# Editing a nanobody against a ComFB family protein

The target is a late competence development ComFB family protein from Aneurinibacillus, or possibly one domain of it.

Target sequence: MSVINAMENVVKHYFSEFEERQYLKCNCEHCKNDILAIALNQLPSKYVSTAIGEVYMKTLMMDKQVESDVLKEITNAAMIVEKNPHHN

Starting nanobody, numbered sequentially along the chain: QVQLVESGGGLVQAGGSLRLSCGASGTIDEIFIMGWYRQASGKQRELVASIDIYGNTKYADSVKGRFTISRDNAKNTVYLQMNSLKPEDTAVYYCKAYLRDDGEVLDYWGQGTQVTVSS

Co-folded model of the target and the binder:
């Protein structure tokens, strides 16, 4: 039995689209992981079993309010990380 | 359909000031980022300043302390106060917005406004 946070997959999806719009100055994995971590900590967790996880994730991605909330936190996180990048 | 309209550009002597405005028209649900980019002749377009939905700001190093980006609380308009202008600031200044327009999230660009700083 496994439990996942469906919000992680949703955020990663919108982050990949955000990357294509060239708002990031640094694309290294450390900066990207910092952005994802900051954004996820500002968003509600959506823990579900892996048995229903794919369906639930798709349901979240159809919700325009979820999209807006995620994009707000991704843009904020990107600005925070750019000011204090942690390139390891 | 959203349109971004810049105003406030022009010719100014070094040390002078200008204030650029960018108004977004149309049905706008949310603006995630608005900002200013500039392109000097023969150079690539570069970020000057941006402001996000939470009010966080970002500036190019070359303009920090001289330029201030702000947003009207009535929304959909961003300003760039440019002080202590230098000839190096001469460029076409473009407004850019990342926003939701009637359910669709897209980038929009303005037409640009010329800023010329004479020595």
């Amino acid at each position: 039995m496994s439990v996942i946070n469906a919000m992680e997959n949703v955020v990663k999806h919108y982050f990949s689209e955000f990357e294509e719009r060239q708002y990031l100055k640094c694309n290294c994995e450390h900066c990207k992981n910092d952005i994802l971590a900051i954004a996820l900590n500002q968003l509600p967790s959506k823990y579900v079993s892996t048995a229903i996880g794919e369906v639930y994730m798709k349901t979240l991605m159809m919700d325009k309010q979820v999209e807006s909330d995620v994009l707000k936190e991704i843009t904020n996180a990107a600005m925070i990380v750019e000011k204090n990048p942690h390139h390891n | 359909q959203v349109q971004l309209v810049e105003s406030g550009g022009g010719l100014v002597q070094a040390g002078g000031s200008l204030r650029l405005s960018c108004g977004a028209s149309g049905t706008i649900d949310e603006i995630f980022i608005m900002g200013w980019y500039r392109q000097a002749s023969g150079k690539q377009r570069e970020l000057v300043a941006s402001i996000d939905i939470y009010g966080n700001t970002k500036y190019a190093d070359s303009v920090k302390g001289r330029f201030t980006i702000s947003r009207d609380n009535a929304k959909n308009t961003v300003y760039l106060q440019m002080n202590s202008l230098k000839p190096e600031d001469t460029a076409v200044y473009y407004c850019k917005a990342y926003l939701r327009d009637d359910g669709e999230v897209l980038d929009y660009w303005g037409q640009g406004t010329q800023v010329t700083v004479s020595s």

All structures here are computed models, and all binding outcomes are predictions drawn from them.

1. D52P replaces binder Asp52, a CDR2 residue that rests against target Met79. Against the incumbent (the best design so far, here the starting one), it is predicted to leave a poorer binder and is dropped. The model cannot place this variant reliably, so its contacts are unknown. Proline restricts the backbone and lacks an amide hydrogen, which may disturb the loop.

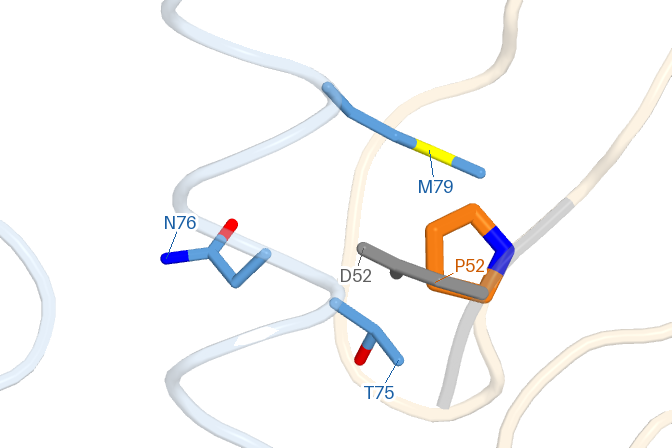
D52P is overlaid on the earlier design's pose near target Thr75, Asn76 and Met79, with the old side chain gray, the new one orange and target residues blue. Each close-up shows one of several predicted models, with close polar atoms joined by dashes; some don't hold up in repeat predictions, and the text doesn't count them.

2. D52N exchanges the same aspartate beside target Met79 for its amide. Relative to the incumbent, it greatly strengthens the predicted association and is carried forward. Asn52 keeps the Met79 contact and adds a hydrogen bond to target Asn76, although binder Lys96 leaves target Tyr23. A neutral amide probably pays less than a carboxylate to shed water beside methionine, and it can donate as well as accept hydrogen bonds.

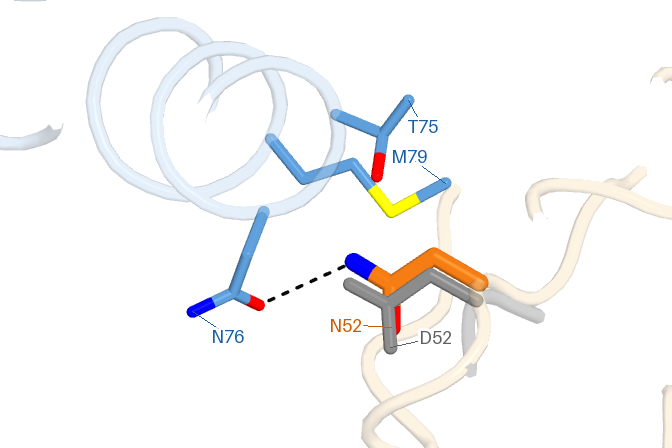
D52N is shown with target Thr75, Asn76 and Met79.

3. I51L alters binder Ile51 in CDR2, which only grazes target Met79. Predicted affinity goes down, and the incumbent stands. Leu51 is just as peripheral, but contacts shift elsewhere: CDR3 picks up target Gln22, while binder Ile33 loses Phe18 and Tyr23, and binder Tyr98 loses Arg21. The effect is probably indirect, through the way position 51 supports the binding loops.

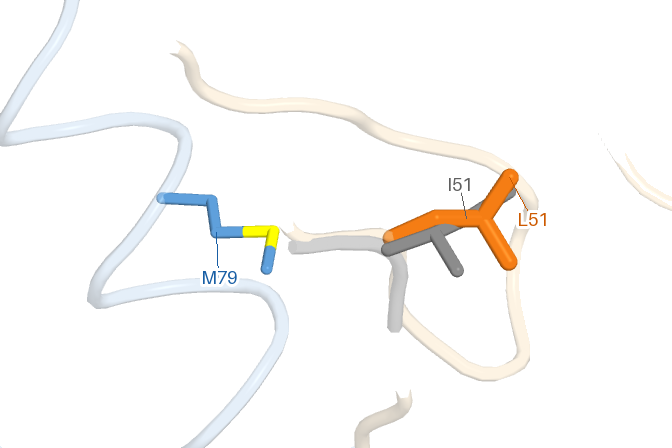
I51L is shown with target Met79.

4. E30H/F32L changes two CDR1 residues. Binder Glu30 hydrogen-bonds to target Ser68 and forms a salt bridge with Lys72, while binder Phe32 lies against Ser68, Leu71 and Lys72. The predicted outcome for engagement of the target is a loss, and neither edit is kept. His30 retains the hydrogen bond without the salt bridge, and the smaller Leu32 no longer reaches Ser68. Either change could be responsible.

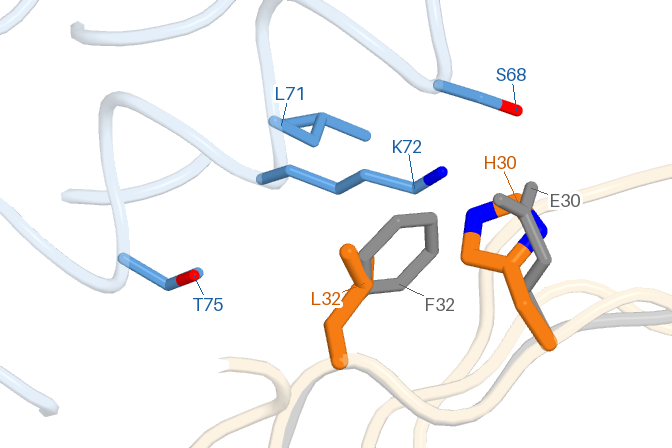
E30H/F32L is shown with target Ser68, Leu71, Lys72 and Thr75.

5. I53F/N56S edits CDR2, where binder Ile53 contacts target Lys72, and binder Asn56 hydrogen-bonds to Asn76 and touches Met79. Swapping in the pair is expected to make a stronger binder, and this variant becomes the incumbent. Phe53 still meets Lys72, and Ser56 keeps the hydrogen bond while giving up Met79. An aromatic face may suit the lysine chain, or serine may relieve crowding, but the two effects cannot be separated.

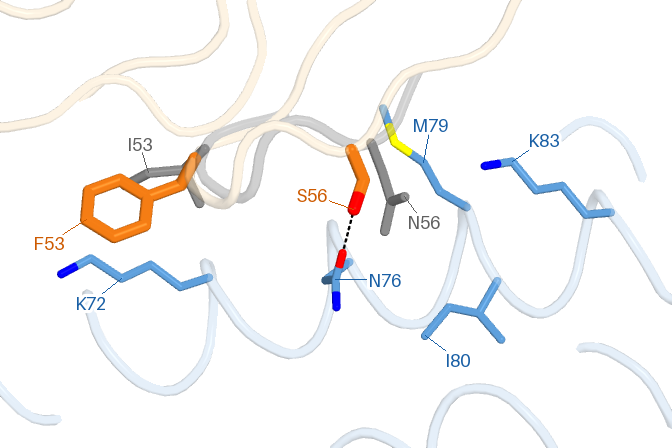
I53F/N56S is shown with target Lys72, Asn76, Met79, Ile80 and Lys83.

6. F32V shrinks the binder ring that spans target Ser68, Leu71 and Lys72. Against the incumbent, it is predicted to leave a much poorer binder, so Phe32 stays. Val32 misses Ser68, and binder Ile33, Lys58 and Tyr98 each lose a packing contact. Binder Glu30 and Arg100 gain hydrogen bonds to target Gln65, but Glu30 also approaches the like charge of Asp69. Valine seems too small to seat CDR1 well on this helix.

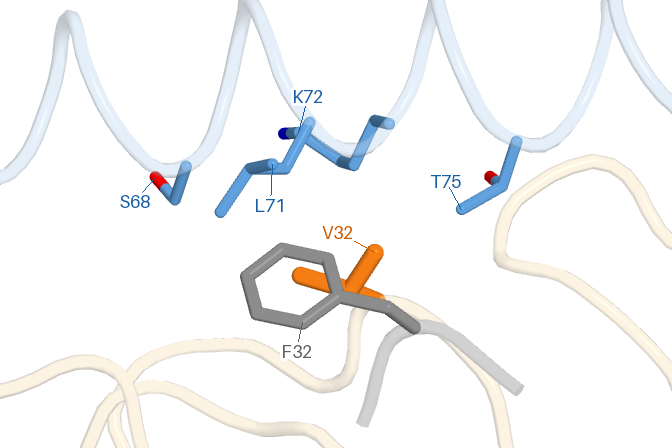
F32V is shown with target Ser68, Leu71, Lys72 and Thr75.

7. L106I alters binder Leu106 in CDR3, which has only glancing contact with target Arg21. The predicted association is essentially unaltered, and the incumbent is retained. Ile106 is equally marginal, so moving a branch within this side chain apparently makes little difference to the target.

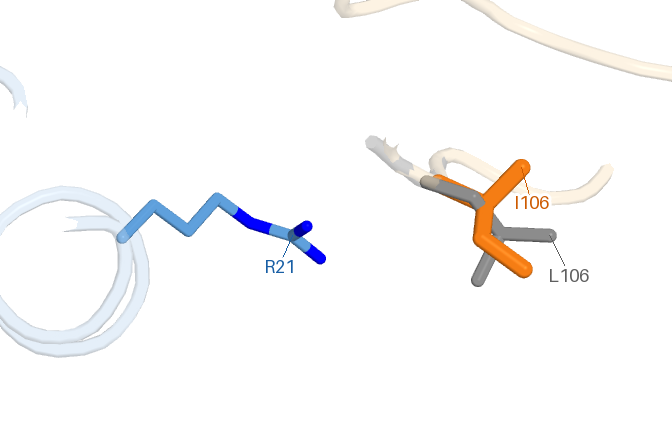
L106I is shown with target Arg21.

8. L106G removes that same side chain from beside target Arg21. Predicted affinity goes up, and Gly106 is carried forward. The position remains at the edge of the interface, and the contacts do not explain the gain. Glycine may let CDR3 adopt a backbone shape less accessible to leucine or isoleucine.

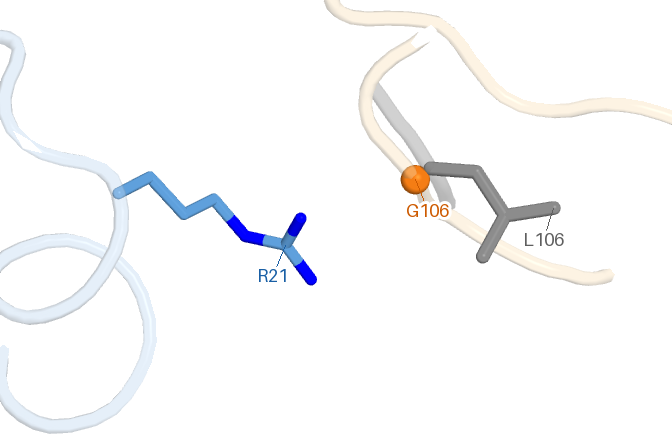
L106G is shown with target Arg21.

9. R100Q replaces binder Arg100 in CDR3, which lies along target Lys64 and hydrogen-bonds to its backbone, forms a salt bridge with Glu67, and hydrogen-bonds to Ser68. The predicted outcome for engagement is no appreciable change, and Arg100 stays. Of these contacts, Gln100 keeps only the backbone hydrogen bond. Elsewhere, binder Glu30 trades its Ser68 bond for packing against Lys72, and the Ser56 bond to target Asn76 and Lys96 contact with target Tyr23 lapse. The Glu67 salt bridge appears dispensable, perhaps because water competes for both charges.

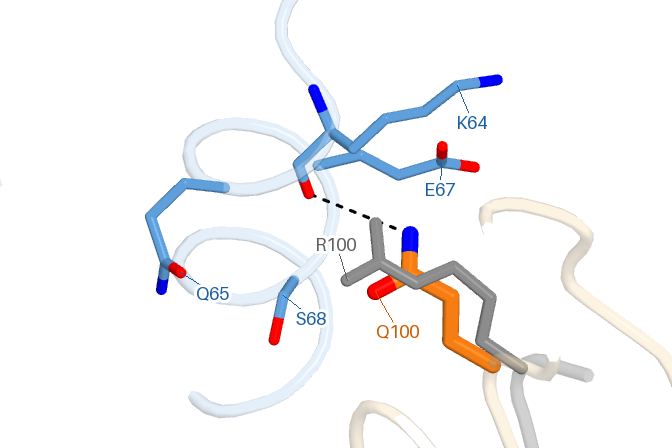
R100Q is shown with target Lys64, Gln65, Glu67 and Ser68.

10. N52D/R100F restores aspartate at the binder position facing target Asn76 and Met79, and replaces the arginine that engages Lys64, Glu67 and Ser68. Swapping in both is expected to make a far weaker binder, and the pair is rejected. Asp52 keeps the asparagine's contacts, while Phe100 lies against Lys64 and Glu67 without polar bonds. Binder Glu30 also loses Ser68, and Lys96 loses Tyr23. Variant 2 suggests that the charge at 52 is costly, but the share due to each edit is unknown.

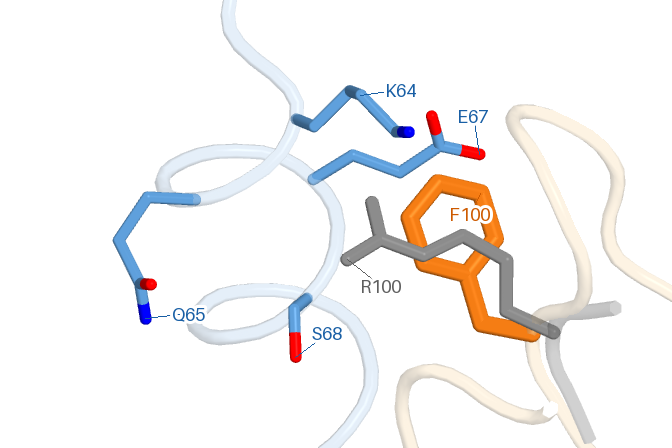
R100F, one edit of the pair, is shown with target Lys64, Gln65, Glu67 and Ser68.

11. R100I changes only the binder arginine that meets target Lys64, Glu67 and Ser68. Against the incumbent, it is predicted to leave a much poorer binder and is discarded. Ile100 touches Glu67 and Ser68 but cannot hydrogen-bond through its side chain. Binder Glu30 gains packing against Lys72, while Lys58 loses Met79 and Lys96 loses Tyr23. Since glutamine is tolerated, this polar patch probably needs a flexible hydrogen-bond donor more than a positive charge.

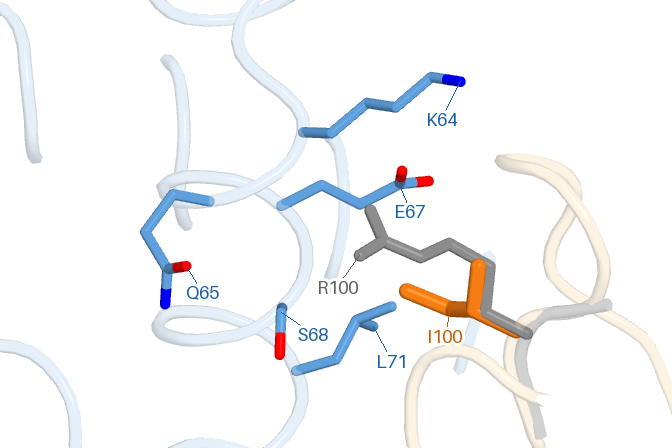
R100I is shown with target Lys64, Gln65, Glu67, Ser68 and Leu71.

12. K96V shortens binder Lys96, which sits at the base of CDR3 against target Tyr23. Relative to the incumbent, it sharply weakens the predicted association, so lysine remains. Val96 scarcely reaches the ring, suggesting that length matters. However, this contact also disappears in variants 2 and 9 without a net penalty, so lysine may additionally support the loop.

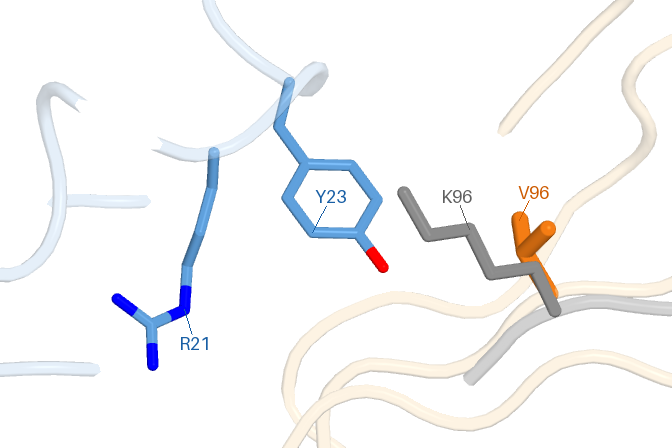
K96V is shown with target Arg21 and Tyr23.

13. F32W enlarges the binder ring lying on target Ser68, Leu71 and Lys72. Predicted affinity stays about the same, and the incumbent keeps Phe32. Trp32 preserves that packing and adds a hydrogen bond to the Ser68 backbone, while binder Arg100 loses its bond to the Lys64 backbone. These changes may cancel. Together with variant 6, this suggests that the site prefers a broad aromatic side chain.

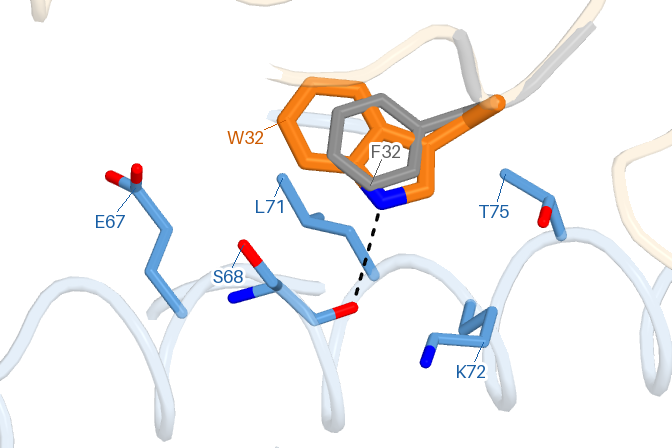
F32W is shown with target Glu67, Ser68, Leu71, Lys72 and Thr75.

14. I33V/S50V trims binder Ile33 in CDR1, which contacts target Tyr23 and Thr75, and replaces binder Ser50 in CDR2, which just brushes Met79. The predicted outcome for engagement is a large loss, and both edits are dropped. Val33 keeps its partners and both valines now touch Met79, but binder Lys58 loses Met79 and binder Asp107 stops packing against Tyr23. The new contacts may displace better ones, though neither edit can be blamed alone.

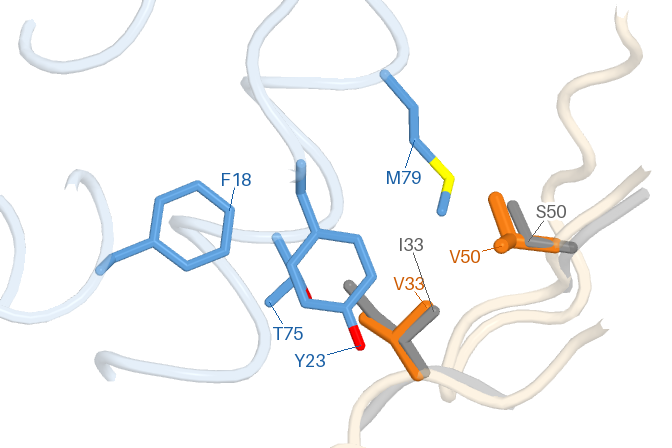
I33V/S50V is shown with target Phe18, Tyr23, Thr75 and Met79.

15. E30I/D101A removes two binder carboxylates. Glu30 bonds to target Ser68 and Lys72, whereas Asp101 in CDR3 has no lasting target contact. Swapping in the pair is expected to make a stronger binder, and both edits join the incumbent. Ile30 gives up the polar bonds and rests against Lys72, while Ala101 stays clear of the target. Nonpolar contact with the lysine chain may help, as may less negative charge near target Glu67 and Asp69. Neither edit is tested alone.

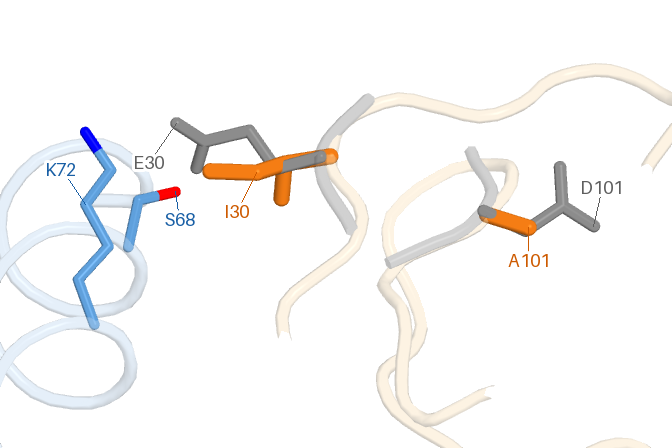
E30I/D101A is shown with target Ser68 and Lys72.

16. S56V replaces binder Ser56, which in the current incumbent only skims target Asn76 and Met79. Against the incumbent, it is predicted to leave a much poorer binder, so serine stays. Val56 presses against Met79, and binder Lys96 loses target Tyr23. The contacts explain little of so large a drop. A branched, nonpolar residue may suit this part of CDR2 less well than serine or asparagine.

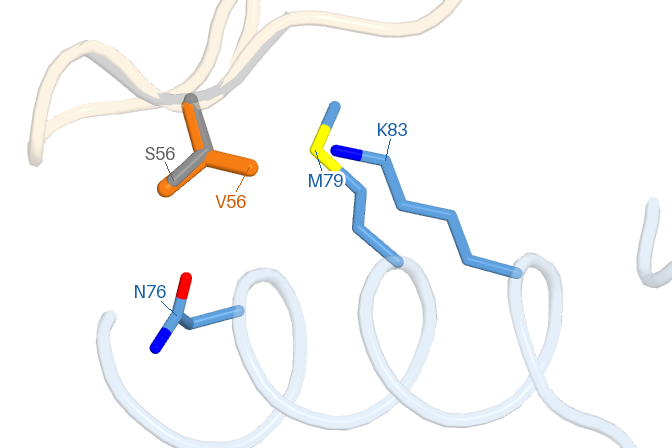
S56V is shown with target Asn76, Met79 and Lys83.

17. I30Y puts an aromatic ring where binder Ile30 meets target Lys72. Relative to the incumbent, it greatly weakens the predicted association and is not kept. Tyr30 touches Ser68 as well as Lys72 and hydrogen-bonds to Gln65, so the added contacts do not account for the result. The ring may be too bulky to fit without straining CDR1.

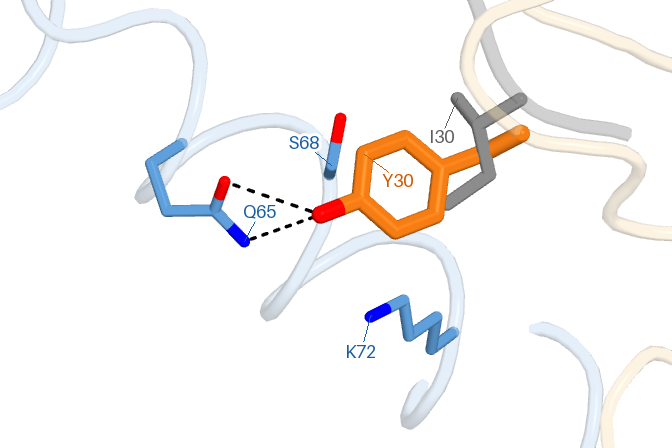
I30Y is shown with target Gln65, Ser68 and Lys72.

18. I30M/F32E changes binder Ile30, beside target Lys72, and binder Phe32, which covers Ser68, Leu71 and Lys72. Predicted affinity goes down steeply, and the incumbent stands. No reliable placement emerges, so new contacts cannot be described. Replacing a ring with a carboxylate beside Leu71 is a plausible cause, but methionine may also contribute.

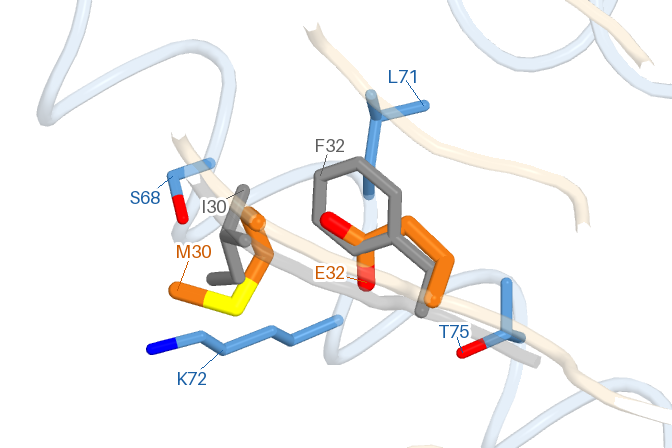
I30M/F32E is shown with target Ser68, Leu71, Lys72 and Thr75.

The best design overall is variant 15, which carries E30I/D52N/I53F/N56S/D101A/L106G. Its interface is modeled with confidence, and it is predicted to bind far better than the starting nanobody.

Final sequence: QVQLVESGGGLVQAGGSLRLSCGASGTIDIIFIMGWYRQASGKQRELVASINFYGSTKYADSVKGRFTISRDNAKNTVYLQMNSLKPEDTAVYYCKAYLRADGEVGDYWGQGTQVTVSS

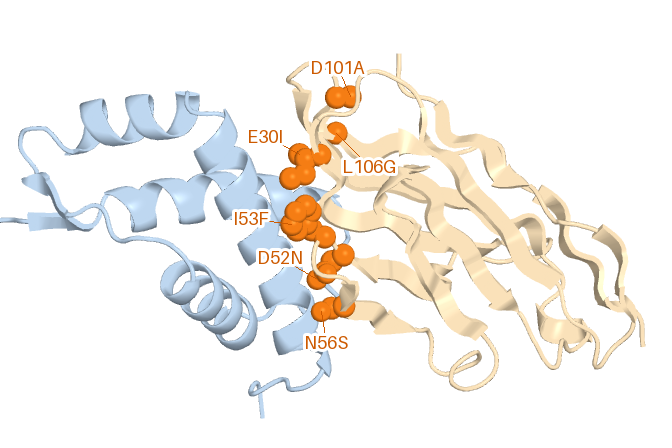
The final complex is shown with the target pale blue, the binder pale orange and the side chains that differ from the start as orange spheres.

The predictions favor a binder that covers the target's helical surface from Lys64 to Lys83 and reaches across to Phe18, Arg21 and Tyr23. Around target Ser68, Leu71 and Lys72, they favor an aromatic residue at binder position 32, flanked by Ile30 and Phe53, although those two arrive only in paired edits. Near target Asn76 and Met79, they favor a neutral amide at binder 52 and a small polar residue at 56. The patch of target Lys64, Glu67 and Ser68 suits a long hydrogen-bond donor at binder 100, either arginine or glutamine. Near target Tyr23, lysine is preferred to valine at binder 96, and glycine is preferred at the peripheral position 106.

Several other binder residues carry the modeled interface but are never edited alone. Tyr54 meets target Lys72, Glu73 and Asn76, and Lys58 pairs with Glu82. Ile33 and Tyr98 cover Tyr23 and Thr75, Val105 touches Glu67 and Leu71, and Asp107 pairs with Arg21. The backbones of Thr57 and Gly103 hydrogen-bond to target Lys83 and Lys64, respectively.

The predictions disfavor tyrosine at binder 30, a small side chain at 32, leucine at 51, proline or aspartate at 52, valine at 56 and a nonpolar residue at 100. Extra contacts alone are a poor guide, since several variants gain them while losing predicted affinity.